Client: The target is a winged helix-turn-helix domain-containing protein from Pseudomonas, possibly just one domain of it.

Target sequence: MFVESSFHNDFFEETDGEVESGFYYFDNFCFGAKRKMLFFNGETVELGSRASHLLLILLKGCGKVQLKKNLLKAVWGTVVVEECNLRAQIYQIRRALSKGKNQRDILTVPGYGYMFVGSVWVCDCFS

Starting nanobody sequence: EVQLVESGGGLVQAGGSLRLSCVASGIGAGLYNMAWYRQPPGNERDWVATIAGGRTRYADSVKGRFTVSRDNAKNTLYLQMNSLEPEDTATYYCWDPEKIIWGQGTLVTVSS

Predicted structure:
């Protein structure tokens, strides 16, 4: 299991192999990793628990293709589900992100999986 | 409880400058990850700037004109606004995403 310690040279604090905490900023969105809550211009955007977990994984792996089987395992664990369940959660995330002006935050990589694209700024908020 | 209070708004002529303050008070008050938003009259709230982990980012419409800074000794977040334009007229809010709290806002009016 990977714990991404740092994507960017310009972040000050990282969490390696510990409880995830921090904030992911992209466009006018803010995603809090601890509560798995999504905000647009400071207002909460509803997102189910599976979709929120999936979004966190995609944001942590920004710029890298996340394989379907790995996403299924990470979000559903030992529960065996069909790929249509993953597609449904991706659809929910895309609906939530449609409030922003970027139309292609999450790309489908045919035959492989999904990738979050665009600039993501991550800040650890241990205070 | 933690409270955020903005101040420093007022009437200013185009081309002028203002500095807004956001003071955090209460037990556990901190300004580690904070953002400024603005709501123009009759419009939706829009992002202005974020300071988090010692890094800053700005909306394109304010880059080069606005600077966010923090004074930890005073527990105060600042927004320095230069070269103000009538389009900057709005109520300005600070926001803490960790505690999910807003300030009450301070009105900035830029006259031509």
């Amino acid at each position: 299991m990977f714990v991404e310690s740092s994507f960017h040279n310009d972040f000050f604090e990282e969490t390696d192999g510990e409880v995830e905490s921090g904030f992911y900023y992209f466009d006018n969105f803010c995603f809090g990793a601890k509560r798995k809550m999504l905000f647009f211009n400071g207002e909460t955007v509803e997102l189910g628990s599976r979709a929120s977990h999936l979004l966190l994984i995609l944001l942590k792996g920004c710029g890298k293709v996340q394989l379907k089987k790995n996403l299924l395992k990470a979000v559903w664990g030992t529960v065996v589900v069909e790929e249509c369940n993953l597609r449904a959660q991706i659809y929910q995330i895309r609906r939530a992100l449609s409030k922003g002006k970027n139309q292609r935050d999450i790309l489908t990589v045919p035959g492989y999986g999904y990738m979050f694209v665009g600039s993501v700024w991550v800040c650890d908020c241990f205070s | 409880e933690v409270q955020l209070v903005e101040s420093g708004g007022g009437l200013v002529q185009a081309g002028g400058s203002l500095r807004l303050s956001c003071v955090a008070s209460g037990i556990g008050a901190g300004l580690y990850n904070m953002a400024w938003y603005r709501q123009p009259p009759g419009n939706e709230r829009d992002w202005v700037a974020t300071i988090a982990g010692g890094r800053t980012r700005y909306a394109d419409s304010v880059k080069g004109r606005f600077t966010v800074s923090r004074d930890n000794a005073k527990n105060t977040l600042y927004l320095q606004m230069n070269s103000l334009e009538p389009e900057d007229t709005a109520t300005y809010y600070c926001w803490d995403p960790e505690k999910i709290i807003w300030g009450q806002g301070t009105l900035v009016t830029v006259s031509s």

Consultant: Every structure and binding effect discussed here is computed rather than measured.

Client: Numbering sequentially along each chain, what does the first round, G54L with P97R in the nanobody, do?

Consultant: Predicted affinity is much lower. In the starting design, P97 in CDR3 rests against the target's F23, while G54 in CDR2 has no steady contact. The variant cannot be placed on the target with confidence. A long, charged arginine may be a poor substitute for a compact ring beside that phenylalanine, but either mutation could be responsible.

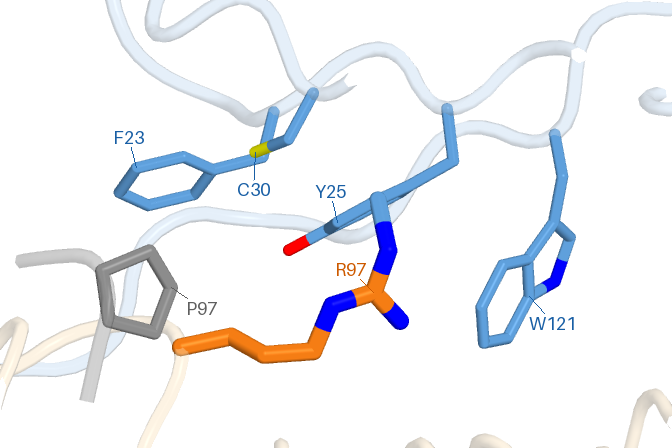
P97R is shown near target F23, Y25, C30 and W121, with the old side chain gray, the new one orange and the target's residues blue. Only one of the repeated predictions is pictured each time, with dashes for its possible hydrogen bonds; the text counts only contacts that most of the models share.

Client: And P97R paired with R57V?

Consultant: The calculation strongly disfavors it. R57 in CDR2 originally lies against the target's W121, which a short valine may struggle to reach. Again no reliable pose emerges. P97R is common to both rounds, which makes it a suspect without proving the case.

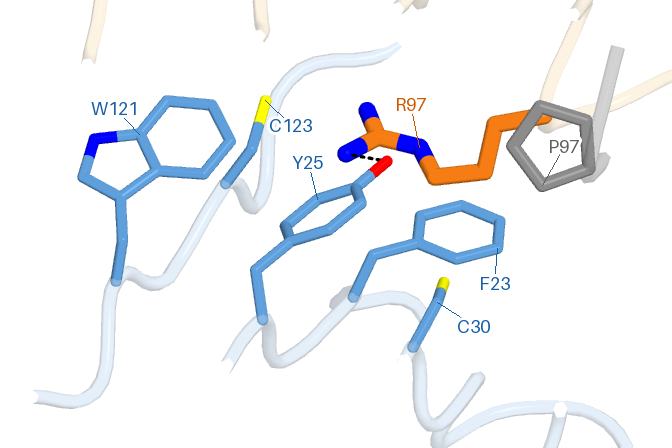
P97R is shown with target F23, Y25, C30, W121 and C123.

Client: How about G54W, T56S and P97I?

Consultant: This is expected to be a much weaker binder. In CDR2, G54 has no stable partner and T56 only grazes the target's W121. Isoleucine keeps position 97 nonpolar, yet the binding geometry becomes uncertain, so hydrophobic character there does not guarantee a fit to the target's F23.

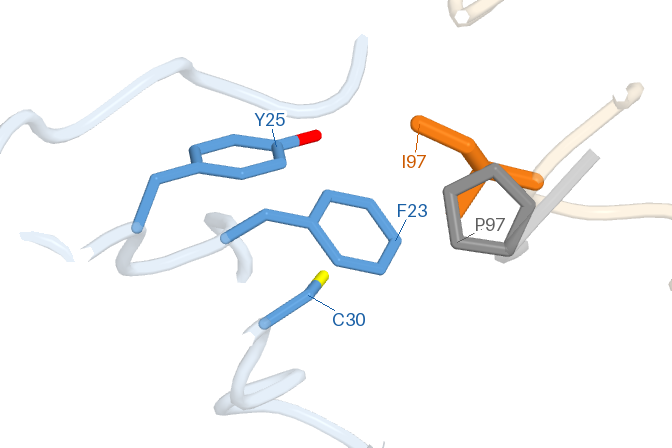
P97I is shown beside target F23, Y25 and C30.

Client: What happens with A52L, R55I and I100S?

Consultant: They come out far behind in the prediction, with no dependable pose. Beforehand, A52 in CDR2 sits against target W121 and C123, R55 also meets W121, and I100 in CDR3 covers target M37 and F39. Leucine could crowd the first site, and serine would give up nonpolar surface at the last, though their effects cannot be separated.

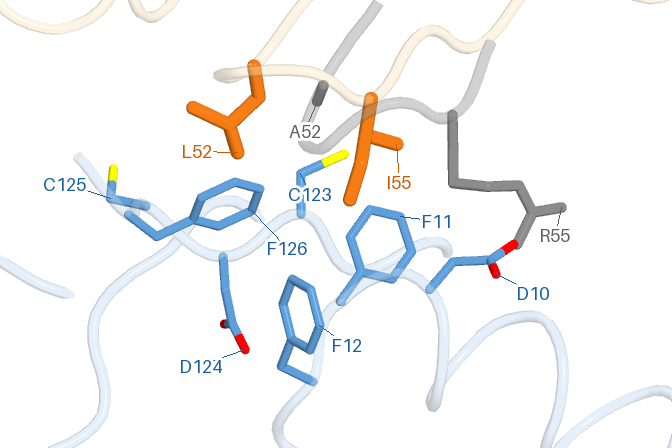
R55I and A52L are shown with target D10, F11, F12 and C123 through F126.

Client: What about R55M with R57Y?

Consultant: The predicted effect is negative. Both arginines lie against the target's W121. Y57 keeps that contact, but M55 finds no steady partner, and the nanobody's T50 and A52 lose touch with W121 too. I infer that CDR2 sits less snugly on the tryptophan, even with an aromatic ring on offer.

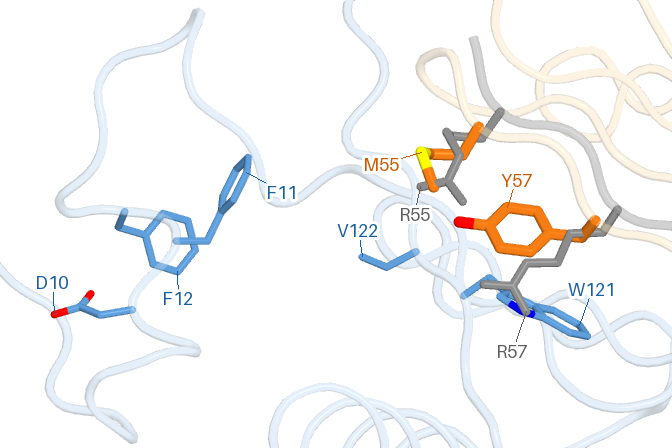
R55M and R57Y are shown with target D10, F11, F12, W121 and V122.

Client: In CDR3, how do W95V and I100M fare?

Consultant: Predicted affinity is far lower. W95 spans the target's C30, F39 and G42, next to where I100 meets M37 and F39. Valine is too small to cover what an indole ring does, and methionine is floppier than isoleucine. Disrupting this nonpolar patch could explain why the variant has no convincing placement.

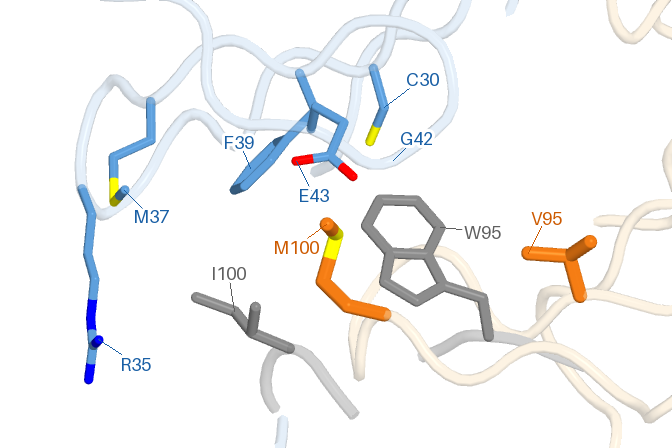
I100M and W95V are shown with target C30, R35, M37, F39, G42 and E43.

Client: And I51L with P97E?

Consultant: That pair is heavily disfavored by the calculation, and its pose is unresolved. I51 in CDR2 only brushes the target's W121, and leucine is chemically similar. Glutamate at 97 would put a charge against the target's F23, which seems the likelier problem.

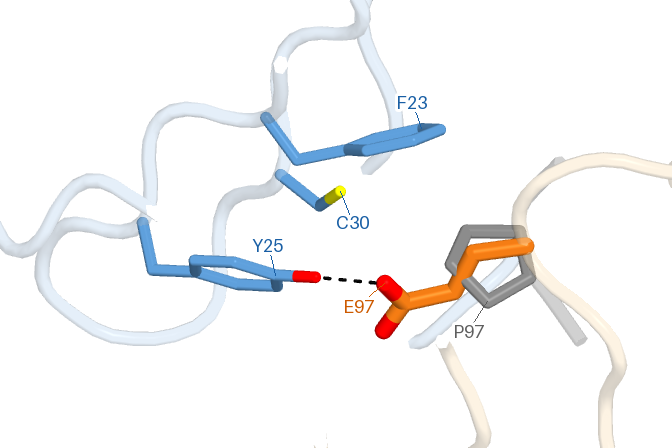
P97E is shown near target F23, Y25 and C30.

Client: What do Y32F, I51V and P97G give?

Consultant: The variant is expected to be a weaker binder, so the starting design remains the incumbent. Y32 in CDR1 leans on the target's C125, and phenylalanine removes its hydroxyl. Valine trims the marginal I51, while glycine leaves no side chain for the target's F23 and may loosen CDR3. With no trustworthy pose, these explanations remain tentative.

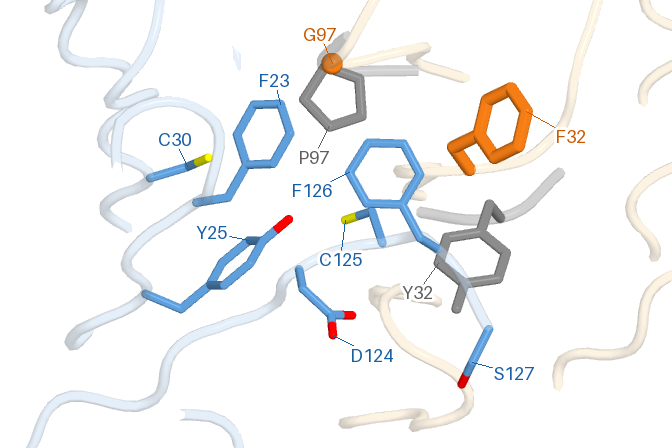
Y32F and P97G are shown with target F23, Y25, C30 and D124 through S127.

Client: How does T50I with R55E do?

Consultant: It comes out ahead in the prediction and becomes the incumbent. I50 in CDR2 touches the target's Y25 and W121, as threonine did. At 55, arginine's packing against W121 gives way to a hydrogen bond from glutamate, a natural acceptor. That bond may help, but neither mutation is tested alone.

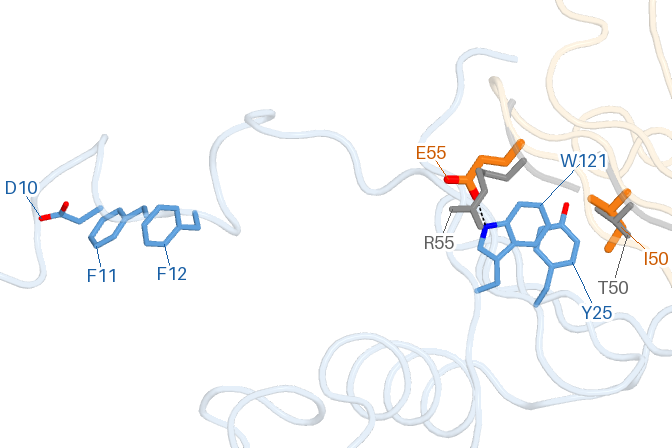
R55E and T50I are shown with target D10, F11, F12, Y25 and W121.

Client: From there, what about I50T, G54F and P97A?

Consultant: The calculation strongly favors this set, making it the incumbent, with E55 retained. The restored T50 still meets target Y25 and W121, A97 still meets F23, and F54 has no steady contact. The gains lie elsewhere: the nanobody's framework Y37 now presses against target G42 and hydrogen-bonds to its backbone, and A52 reaches target Y25. A small alanine might let the nanobody settle closer, but the credit belongs to the whole set.

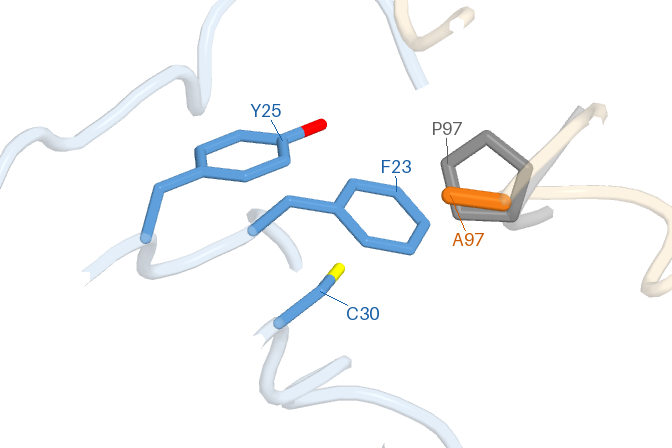
P97A is shown beside target F23, Y25 and C30.

Client: What follows from G30N and M34V in CDR1?

Consultant: Predicted affinity is higher, and both are carried into the new incumbent. N30 reaches the target's F126, where glycine had no stable contact. Position 34 has no steady target partner before or after. The nanobody's N33 also gains a hydrogen bond to the backbone of target D124, and its E98 gains one to the backbone of F126. The pair seems to help secure the target's C-terminal tail.

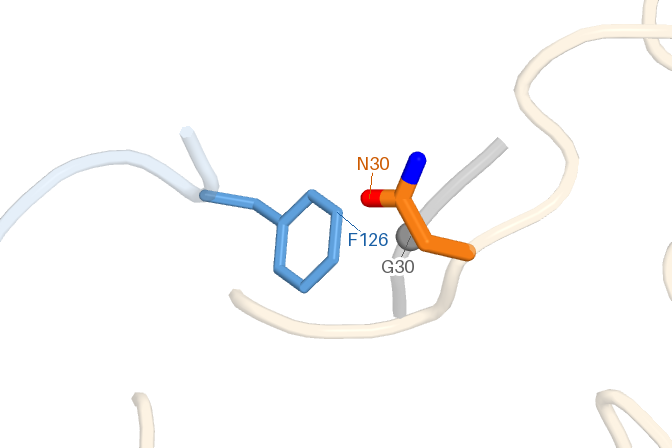
G30N is shown next to target F126.

Client: And N33F with E55D?

Consultant: The predicted effect is strongly negative. N33 touches target F23 and C123 while hydrogen-bonding to Y25 and the D124 backbone. Phenylalanine keeps the packing but cannot make those bonds, and the shorter D55 still lies against target W121. The nanobody's N30 also loses target F126, and its Y32 and E98 lose C125. This suggests the asparagine helps hold the tail, although D55 may contribute to the drop.

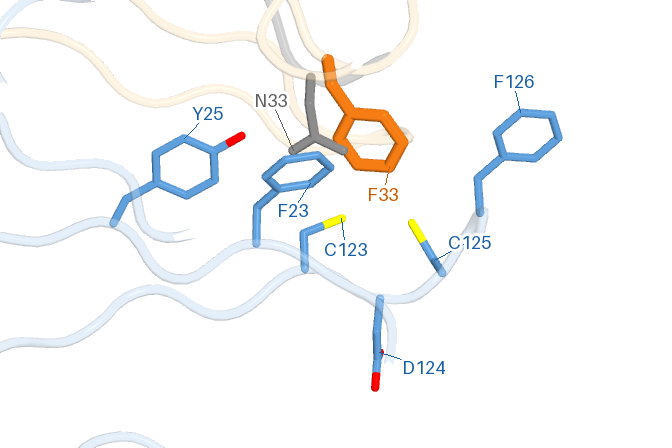
N33F is shown with target F23, Y25 and C123 through F126.

Client: What about N30I, G53H and R57G?

Consultant: This variant falls far behind in the prediction and has no credible pose. It replaces N30, which touches target F126, and strips away the R57 side chain lying on target W121. G53 in CDR2 just skims target C123, so histidine might clash there or strain a turn suited to glycine.

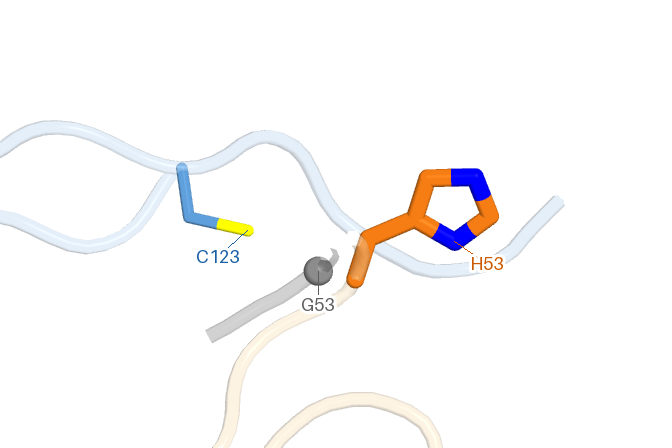
G53H is shown near target C123, with the variant overlaid on the earlier design's pose.

Client: How do T50K and R57I compare with the incumbent?

Consultant: They are expected to make a far weaker binder, and the pose is uncertain. T50 nestles against the target's Y25 and W121, and R57 flanks W121. Threonine and isoleucine, both branched near the backbone, have fitted at 50, whereas a long, charged lysine may not. Losing arginine's reach could also matter.

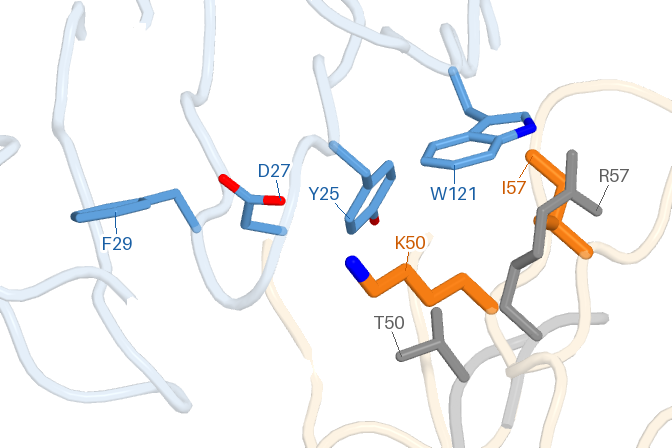
T50K and R57I are shown with target Y25, D27, F29 and W121.

Client: And three leucines, T50L, G53L and I100L?

Consultant: Predicted affinity is again much lower, with no well-defined placement. Leucine moves the branch point outward at 50, by target Y25 and W121, and at 100, where isoleucine now contacts target R35, M37 and F39. It also adds bulk at 53, near target C123. Shape may matter as much as hydrophobicity at these sites.

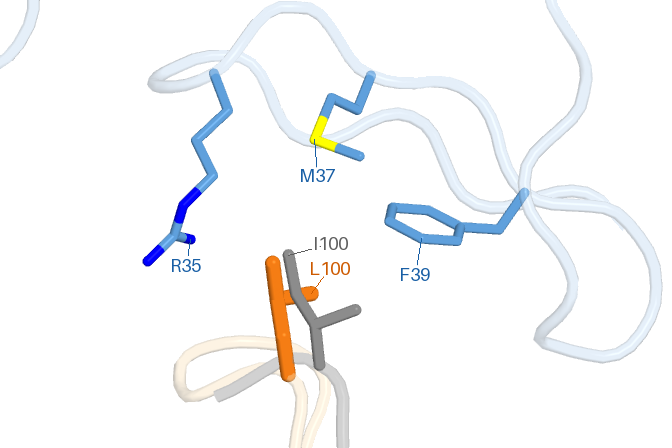
I100L is shown with target R35, M37 and F39.

Client: What comes of N30G, N33T and A97E?

Consultant: The calculation disfavors them by a wide margin and cannot settle on a pose. Glycine removes the side chain touching target F126. Threonine may be too short to reproduce N33's bonds to target Y25 and D124. Glutamate once more brings charge to the target's F23, as in an earlier losing round.

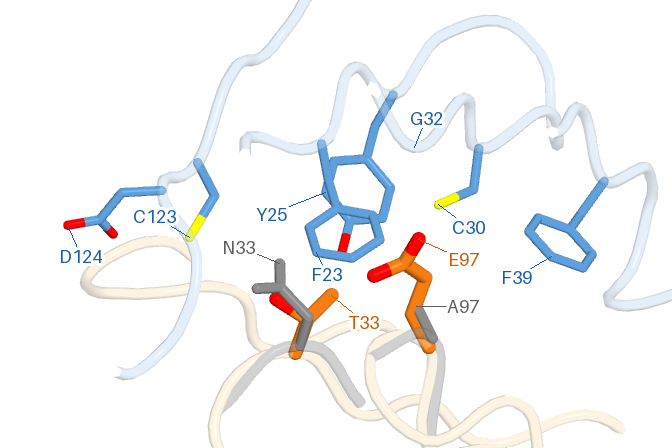
N33T and A97E are shown with target F23, Y25, C30, F39, C123 and D124, the variant overlaid on the earlier design's pose.

Client: What about A52L with E98M?

Consultant: The predicted effect is large and negative. L52 keeps alanine's contacts with target Y25, W121 and C123 and adds V122, while the nanobody's E55 regains a hydrogen bond to W121. In CDR3, M98 retains target F23 and its own backbone bond to R35, but loses glutamate's contacts with C125 and F126, including the hydrogen bond. The nanobody's N30, Y32 and N33 lose links to the tail as well. Extra contact in CDR2 apparently cannot make up for releasing it.

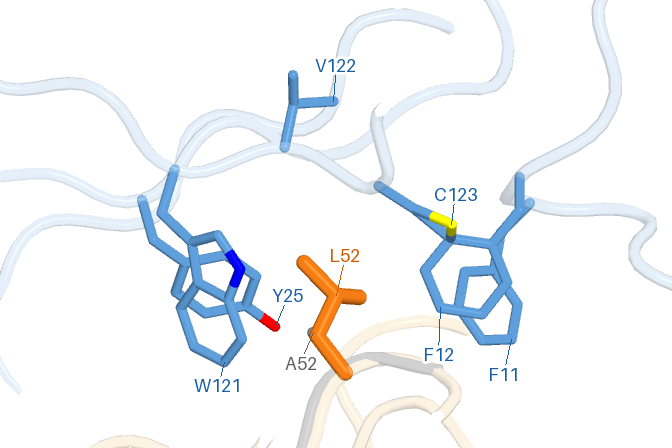
A52L is shown with target Y25, W121, V122 and C123, the old binder overlaid on the new pose.

Client: And N33M, R57V and E98W?

Consultant: They come out far behind in the prediction, without a reliable pose. Methionine and tryptophan replace the polar side chains that bond to the backbone of target D124 and F126, and valine shortens the side chain at target W121. Any of these could hurt.

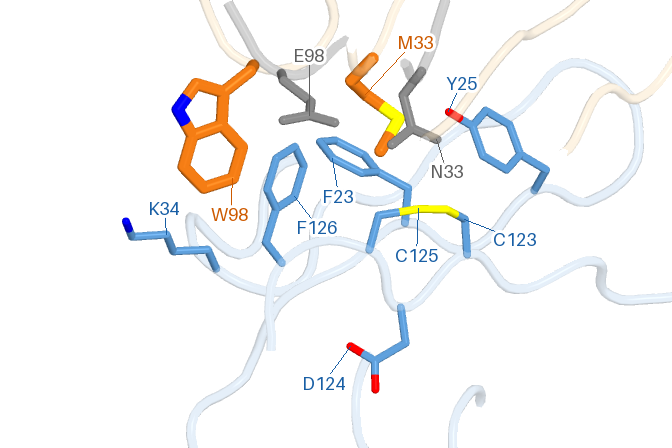
E98W and N33M are shown with target F23, Y25, K34 and C123 through F126.

Client: Which design is best overall?

Consultant: The incumbent from round eleven, carrying G30N, M34V, G54F, R55E and P97A. Its modelled interface is confident, and it is expected to be a much stronger binder than the start.

Final sequence: EVQLVESGGGLVQAGGSLRLSCVASGIGANLYNVAWYRQPPGNERDWVATIAGFETRYADSVKGRFTVSRDNAKNTLYLQMNSLEPEDTATYYCWDAEKIIWGQGTLVTVSS

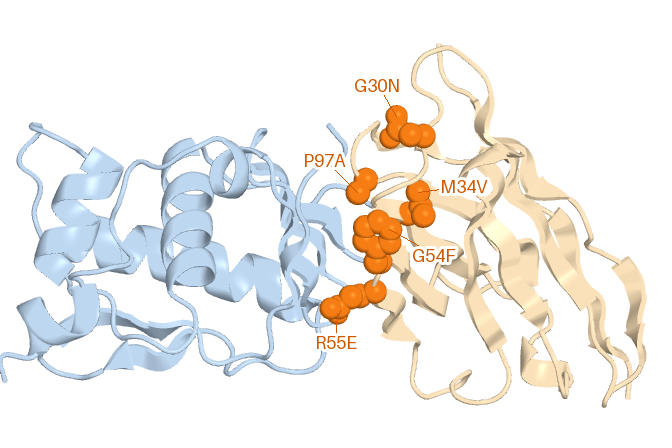
The whole final complex is shown with the target pale blue, the binder pale orange and the side chains that differ from the start as orange spheres.

Client: So what does this target want from a binder?

Consultant: The predictions favor close-fitting side chains on its strands and polar partners along its tail. On the strands, that means the nanobody's broad W95 and branched I100 around target F39, and a small, nonpolar A97 against F23. Around target W121, they favor compact T50 and A52, flanked by E55 and the long R57.

Along the tail, the nanobody's Y32, N33 and E98 supply hydrogen bonds, with N30 touching target F126. Its framework holds the target's loops, with Y37, R45, W47 and W102 at N41 and G42, and D46 bonding to N28.

The predictions argue against charge or bulk at nanobody position 97, larger residues at 52 and 53, shrinking 57 or 95, and hydrophobic replacements at 33 and 98. Because every round combines mutations, each of these preferences is an inference.